The target was the bacterial ribosomal processing cysteine protease Prp: MLKVRFREDGRGRLSSFSAEGHVEYAVETDDVVCAAASAILQAAWLGLQEHLQIAVEAERSPGTLRLRWGEDGRASREAQAVLGTARLAIETLARQYPQNIAVSTARD

The starting binder was a 115-residue nanobody: QVQLVESGGGLVQAGGSLRLSCAASGFISDINNMAWYRQAPGKEREWVAAIWVKRDSIKYADSVKGRFTISRDNAKNTVYLQMNSLKPEDTAVYYCYVLSDDSYWGQGTQVTVSA

A model of the two together, with the target as the first chain:
Amino acid sequence: MLKVRFREDGRGRLSSFSAEGHVEYAVETDDVVCAAASAILQAAWLGLQEHLQIAVEAERSPGTLRLRWGEDGRASREAQAVLGTARLAIETLARQYPQNIAVSTARD
Amino acid sequence: QVQLVESGGGLVQAGGSLRLSCAASGFISDINNMAWYRQAPGKEREWVAAIWVKRDSIKYADSVKGRFTISRDNAKNTVYLQMNSLKPEDTAVYYCYVLSDDSYWGQGTQVTVSA
């Protein structure tokens, strides 16, 4: 199961996301659904990092990815649109495949 | 494994200057960006400056614009931070950050600006 967590700051602006899970023993369906979710998150990262040039702190370890950004990403309407779209897409996948993806949003 | 090592930190009076350097212990391929972060005691780490390598684009945090200059040496994967007109508020541990397929953090170098 892939676990995706978004965070909002005290003003409701998206401030980080994390993804945790292993795609190792999964049946083909699990691999495909997790791959789709990972691609959505990677596209959001690319949009922030390269398209919008927002400074992103990335932490990677086996089965875990965490991204965080500061005020420039929180205040950017374009960045919030990229992130909001990614969250909606992940939430849609989680509704369709609740055994493969869990998603939540927490506020600071 | 590749490690980032910062140097050039120290104690300086307000209005003074320091130049930070960050060198990799080995080669890092396909670098996306290189950046400086800082963390003051009791505060969260904050972004200071970055270079997006592919576009050769540079951005600064508002608090350092006009005072700090980031630069790099492509041949050695080395990044620099020239810090001018230093203020006591600039006192922090400064960290080098390099993003490629992996992310790399330095151990940090202390900068202390006295009044």
């Amino acid at each position: 199961m892939l676990k995706v967590r978004f965070r909002e700051d005290g003003r409701g602006r998206l401030s980080s996301f994390s993804a945790e899970g292993h795609v190792e023993y999964a049946v083909e369906t699990d691999d495909v659904v997790c791959a789709a979710a990972s691609a959505i998150l990677q596209a959001a990262w690319l949009g922030l990092q390269e398209h919008l040039q927002i400074a992103v702190e990335a932490e990677r370890s086996p089965g875990t990815l965490r991204l965080r950004w500061g005020e420039d990403g929180r205040a950017s309407r374009e960045a919030q649109a990229v992130l909001g779209t990614a969250r909606l897409a992940i939430e849609t996948l989680a509704r369709q495949y609740p055994q493969n993806i869990a998603v939540s949003t927490a506020r600071d | 494994q590749v490690q980032l090592v910062e140097s050039g930190g120290g104690l300086v009076q307000a209005g003074g200057s320091l130049r930070l350097s960050c060198a990799a212990s080995g080669f890092i391929s396909d670098i996306n960006n290189m950046a400086w972060y800082r963390q003051a005691p009791g505060k969260e780490r904050e972004w200071v400056a970055a270079i997006w390598v592919k576009r050769d684009s540079i951005k600064y945090a508002d608090s350092v614009k006009g005072r700090f200059t980031i630069s790099r040496d492509n041949a050695k994967n080395t990044v620099y931070l020239q810090m001018n007109s230093l203020k006591p508020e600039d006192t922090a541990v400064y960290y080098c950050y390099v993003l490629s397929d992996d992310s790399y953090w330095g151990q940090g170098t202390q900068v202390t600006v006295s009044a």

The site on Prp ran from a helix carrying W45 and Q49 to L52, through a loop spanning Q53 to V56, into a strand bearing E57, A58 and R60. Prp's R68, D72 and R74 completed it. Numbering is sequential along each chain and follows no antibody scheme. All structures and outcomes here are model predictions, untested by experiment.

Each step mutated the best design so far, called the baseline. The first was R55->N + S103->V, in the binding loops CDR2 and CDR3. The starting nanobody had no reliable placement on Prp, so neither residue had identifiable partners. The variant was predicted to bind more weakly than the baseline and was dropped. Its placement was also uncertain, leaving no contacts to explain why.

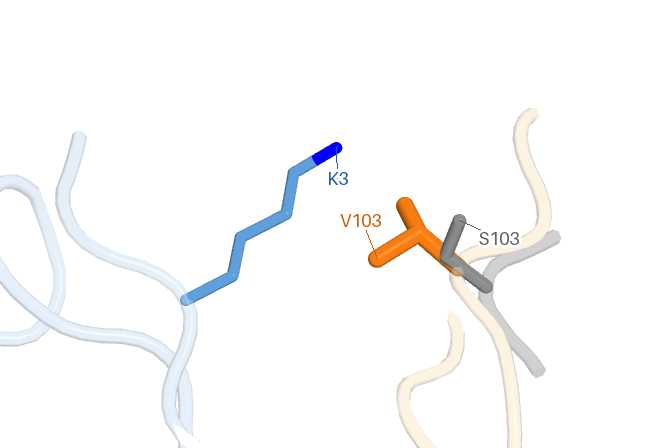
S103->V near Prp's K3, with the old binder laid onto the new pose, the old side chain gray, the new one orange and the target blue. These views use one predicted model apiece and draw its polar contacts as dashes; the discussion ignores those that don't recur across predictions.

Next came Y97->I + L99->A + S100->N, all in CDR3 and again without known partners. With these mutations, modelled binding got worse, and the baseline stayed. The nanobody still had no dependable position, so the cause was unclear.

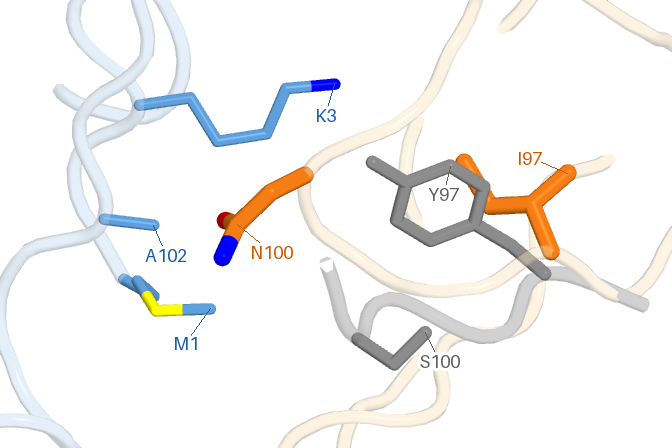
S100->N and Y97->I near Prp's M1, K3 and A102, with the old binder laid onto the new pose.

Step three, N32->Q + K54->R + D101->G, changed one residue in each CDR, none with assignable contacts. In the model it appeared to enhance binding, and it became the baseline. The nanobody now had a credible pose, with Q32 and R54 grazing Prp's E50 and G101 grazing Prp's W45 and R60. Such faint contacts explained little, though removing a negative charge and freeing the CDR3 backbone may have helped the loop settle.

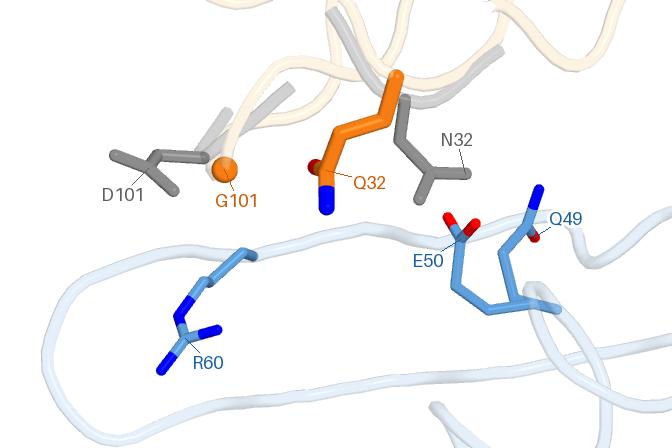
N32->Q and D101->G with Prp's Q49, E50 and R60.

Q32->N + N33->Q swapped neighbouring amides in CDR1, where Q32 had brushed Prp's E50 and N33 had hydrogen-bonded to its Q49. Expected binding was on par with the baseline, which was kept. Both new residues made only light contact. Elsewhere, a bond to Prp's A58 backbone passed from the nanobody's W105 to its Y97, while its R45 and S103 lost contacts. The N33 hydrogen bond seemed dispensable.

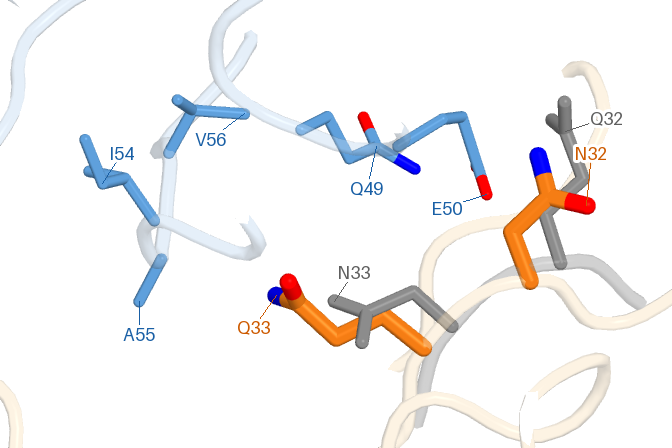
N33->Q and Q32->N beside Prp's Q49, E50 and I54 to V56.

N33->M + S57->L + D102->P replaced residues that had hydrogen-bonded to Prp's Q49, hydrogen-bonded to Q53 and skimmed R60, respectively. Here predicted binding got far worse, and the variant, which had no reliable pose, was discarded. Leucine could not reproduce serine's side-chain bond, and proline may have constrained CDR3, but the effects could not be separated.

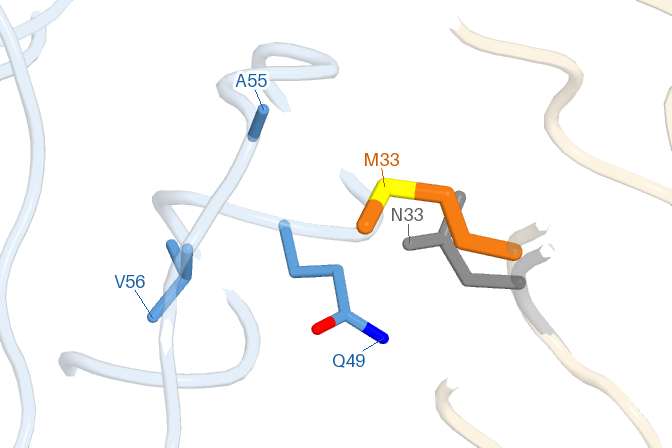
N33->M with Prp's Q49, A55 and V56.

Step six was N33->P + K59->R + G101->Y. N33 had bonded to Prp's Q49 and G101 had lain near W45 and R60, while K59 had rested against Q53 and bonded to the L52 and Q53 backbone. The modelled combination appeared to impair binding severely and was dropped. No clear pose remained, perhaps because adding a proline or replacing a glycine distorted the loops.

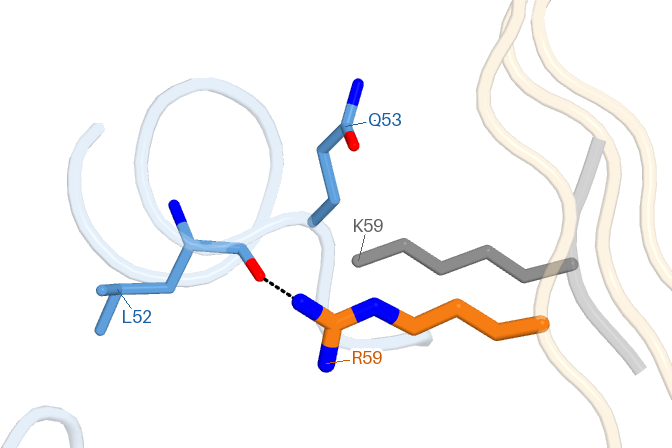
K59->R beside Prp's L52 and Q53.

D102->G + S103->G removed neighbouring side chains from CDR3. D102 had only brushed Prp's R60, whereas S103 had leaned on A58 and hydrogen-bonded to its backbone. The variant was predicted to bind far more strongly and became the baseline.

G103 now bonded to Prp's A58 backbone to backbone, with G102 lightly touching A58 and R60. The nanobody's Y97 gained a bond to that same backbone and packing against Prp's E57, and its W52 settled against Q49. Hydrogen bonds from the nanobody's N33, R45 and W105 were lost. A run of three glycines probably let CDR3 fit closely along the target strand, though neither mutation was tried alone.

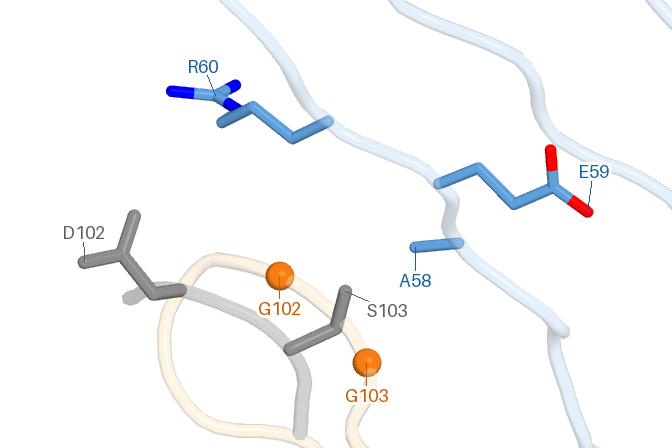
S103->G and D102->G along Prp's A58, E59 and R60.

S57->Q + K59->S + G103->L altered two areas: S57 and K59 had held Prp around Q53, and G103 had bonded to A58. For this set, computed binding fell sharply, and the baseline stood. No trustworthy pose emerged. Serine may have been too short to replace lysine, and leucine may have crowded the strand.

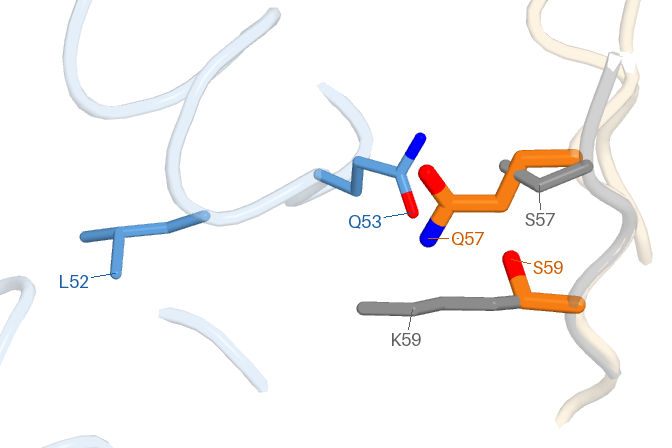
K59->S and S57->Q near Prp's L52 and Q53, overlaid on the earlier pose.

Q32->N + G103->W changed a residue that had grazed Prp's E50 and the glycine bonded to A58. The model indicated greatly impaired binding, with no settled pose, and the pair was rejected. Because Q32->N had been tolerated in step four, the likelier cause was tryptophan's bulk where the backbones met.

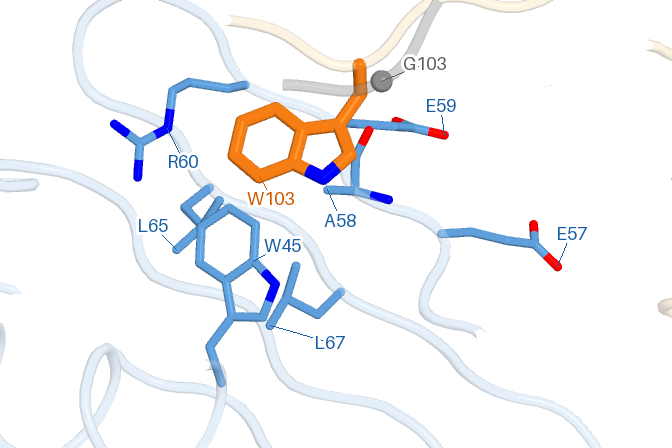
G103->W among Prp's W45, E57 to R60, L65 and L67, overlaid on the earlier pose.

Step ten was W52->D + S57->L + G102->Q. W52 had covered Prp's Q49, Q53 and I54 and bonded to the Q49 backbone, S57 had bonded to Q53, and G102 had skimmed A58 and R60. The variant was expected to bind much more weakly and was set aside. It could not be placed reliably, plausibly because a small, charged aspartate made a poor substitute for a broad aromatic ring.

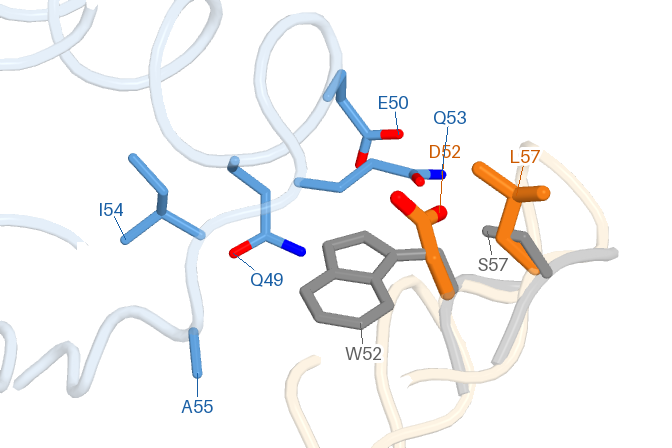
W52->D and S57->L near Prp's Q49, E50 and Q53 to A55, overlaid on the earlier pose.

Y97->H + G101->L + G103->T returned to CDR3. Y97 had lain against Prp's E57 and bonded to the V56 and A58 backbone, G101 had brushed W45 and R60, and G103 had paired with A58. Predicted binding became far worse, so the baseline remained. The pose was no longer clear. Histidine may have lacked tyrosine's reach, and losing glycines may have stiffened the loop.

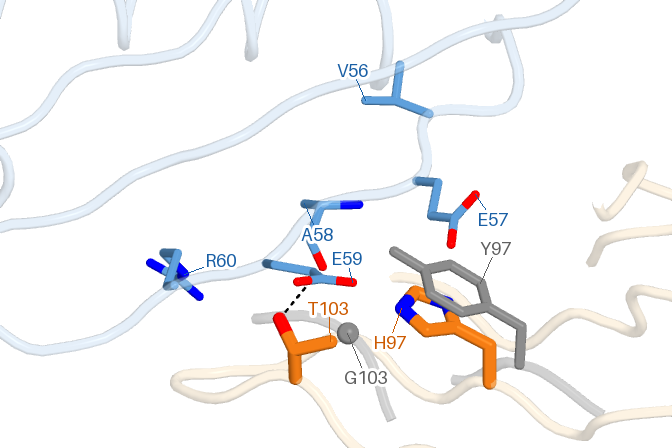
Y97->H and G103->T along Prp's V56 to R60.

In R55->Q + L99->K, the old arginine had bonded to Prp's E50 backbone and the leucine had rested on Q49. As modelled, the pair appeared to weaken binding greatly, and it was dropped without a dependable pose. Glutamine may have fallen short of the helix, or lysine may have brought an unpaired charge into the interface.

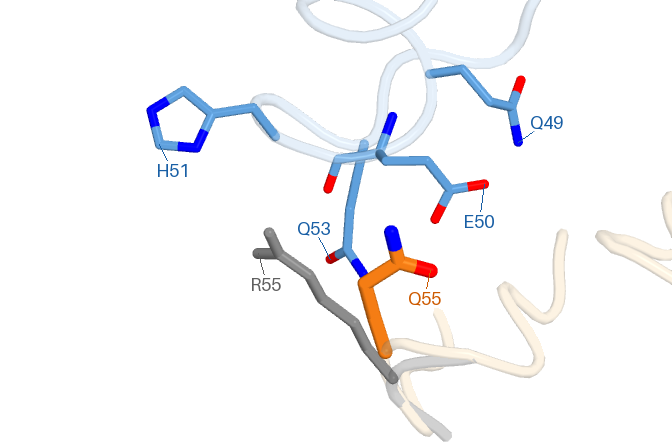
R55->Q near Prp's Q49, E50, H51 and Q53, overlaid on the earlier pose.

G101->L + G103->K replaced the glycine near Prp's W45 and R60 and the one bonded to A58. This variant was predicted to bind far more weakly and was not kept. It had no convincing placement, and since only glycines had changed, the result supported the idea that this stretch needed to stay small or flexible.

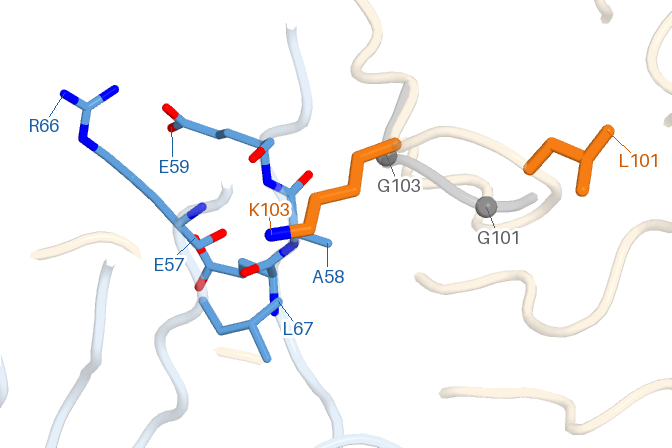
G103->K and G101->L near Prp's E57 to E59, R66 and L67, overlaid on the earlier pose.

Step fourteen was N33->L + W52->F + L99->Q. N33 by now only grazed Prp's Q49, W52 had bonded to the Q49 backbone while covering Q49, Q53 and I54, and L99 had leaned on Q49. With this combination, computed binding got far better, making it the baseline.

L33 packed against Prp's Q49 and A55. F52 gave up tryptophan's hydrogen bond but extended its packing to A55. Q99 lay against Prp's W45 and hydrogen-bonded to Q49 and the V56 backbone. The nanobody's Y97 also gained packing on V56, while its K59 lost the bond to L52. Nonpolar side chains around A55 and an amide facing polar groups probably suited the surface, but no single mutation could be credited.

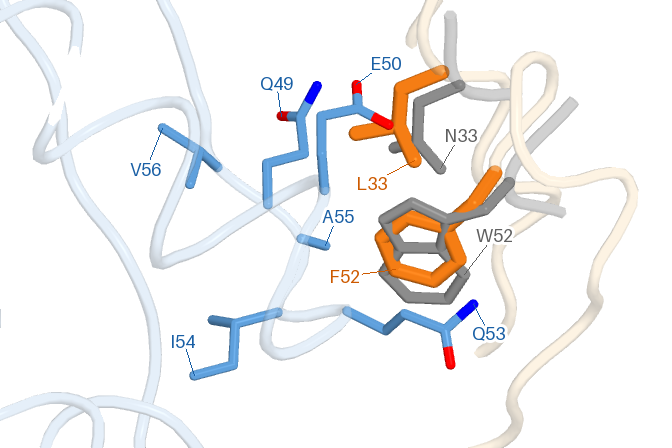
W52->F and N33->L with Prp's Q49, E50 and Q53 to V56.

R55->H + G101->K + G102->M followed. R55 had bonded to the backbone of Prp's E50 and H51 and rested on Q53, while both glycines had skimmed A58 and R60, and G101 also W45. The model suggested heavily impaired binding, and the baseline held.

H55 packed against Prp's E50 and Q53 and kept the E50 bond, but lost the one to H51. K101 grazed Prp's W45 and M102 lay against R60. The nanobody's R45 gained a salt bridge to E59 and its W105 a bond to A58, yet Q99 and G103 lost their bonds to the V56 and A58 backbone. Those losses probably outweighed the gains.

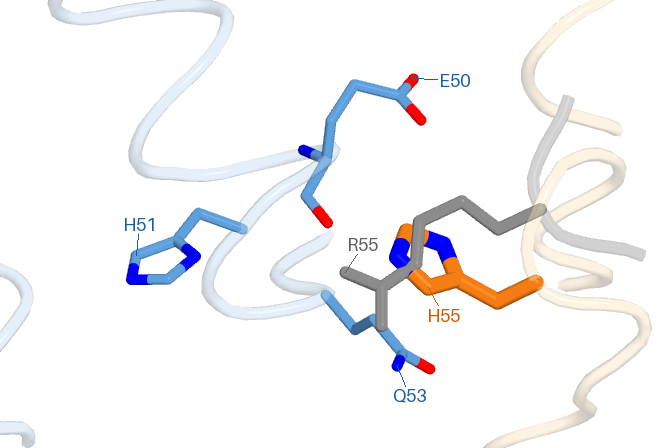
R55->H beside Prp's E50, H51 and Q53.

F52->V + K59->S + G103->H changed the ring covering Prp's Q49 and Q53 to A55, the lysine holding Q53, and the glycine paired with A58. Expected binding was far weaker than the baseline's, and the variant was dropped. With no reliable pose, reduced reach at 52 and 59 and crowding at 103 were all possible causes.

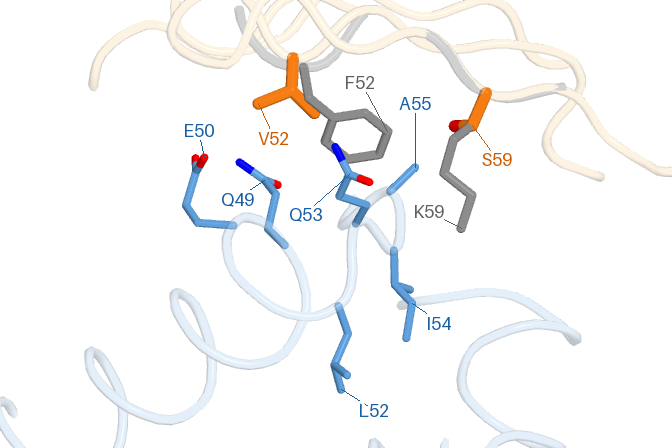
F52->V and K59->S near Prp's Q49, E50 and L52 to A55, overlaid on the earlier pose.

The best design came from step fourteen and carried N32->Q + N33->L + W52->F + K54->R + L99->Q + D101->G + D102->G + S103->G. It had a confidently modelled interface and was predicted to bind far better than the start.

Its sequence was: QVQLVESGGGLVQAGGSLRLSCAASGFISDIQLMAWYRQAPGKEREWVAAIFVRRDSIKYADSVKGRFTISRDNAKNTVYLQMNSLKPEDTAVYYCYVQSGGGYWGQGTQVTVSA

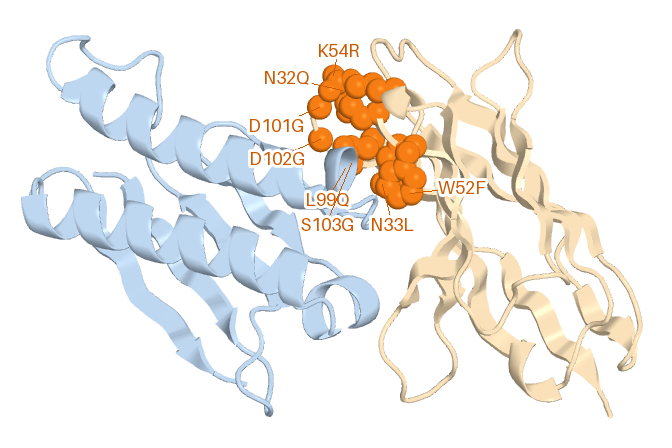
The final complex, with Prp pale blue, the nanobody pale orange and side chains that differ from the start as orange spheres.

Overall, the predictions favoured a binder that hydrogen-bonded to Prp's exposed backbone. In CDR3, that meant tyrosine at 97 reaching V56 and A58, glutamine at 99 linking W45, Q49 and V56, and glycines at 101 to 103, the last pairing with A58. They also favoured nonpolar leucine at 33 and aromatic phenylalanine at 52 over Prp's Q49 and A55, with the hydrogen-bond donors R55, S57 and K59 around the helix end and Q53.

The unmutated framework contributed too. Its Y37 and W105 lay against Prp's E57 and its W47 against A55, while its E44 and R45 formed salt bridges with Prp's R74 and E57, respectively.

The predictions disfavoured larger side chains in the glycine run, especially at 103, a small or charged residue at 52, and replacing the donors at 55, 57, 59 or 97. Because every step combined mutations, these preferences were inferred from groups of changes.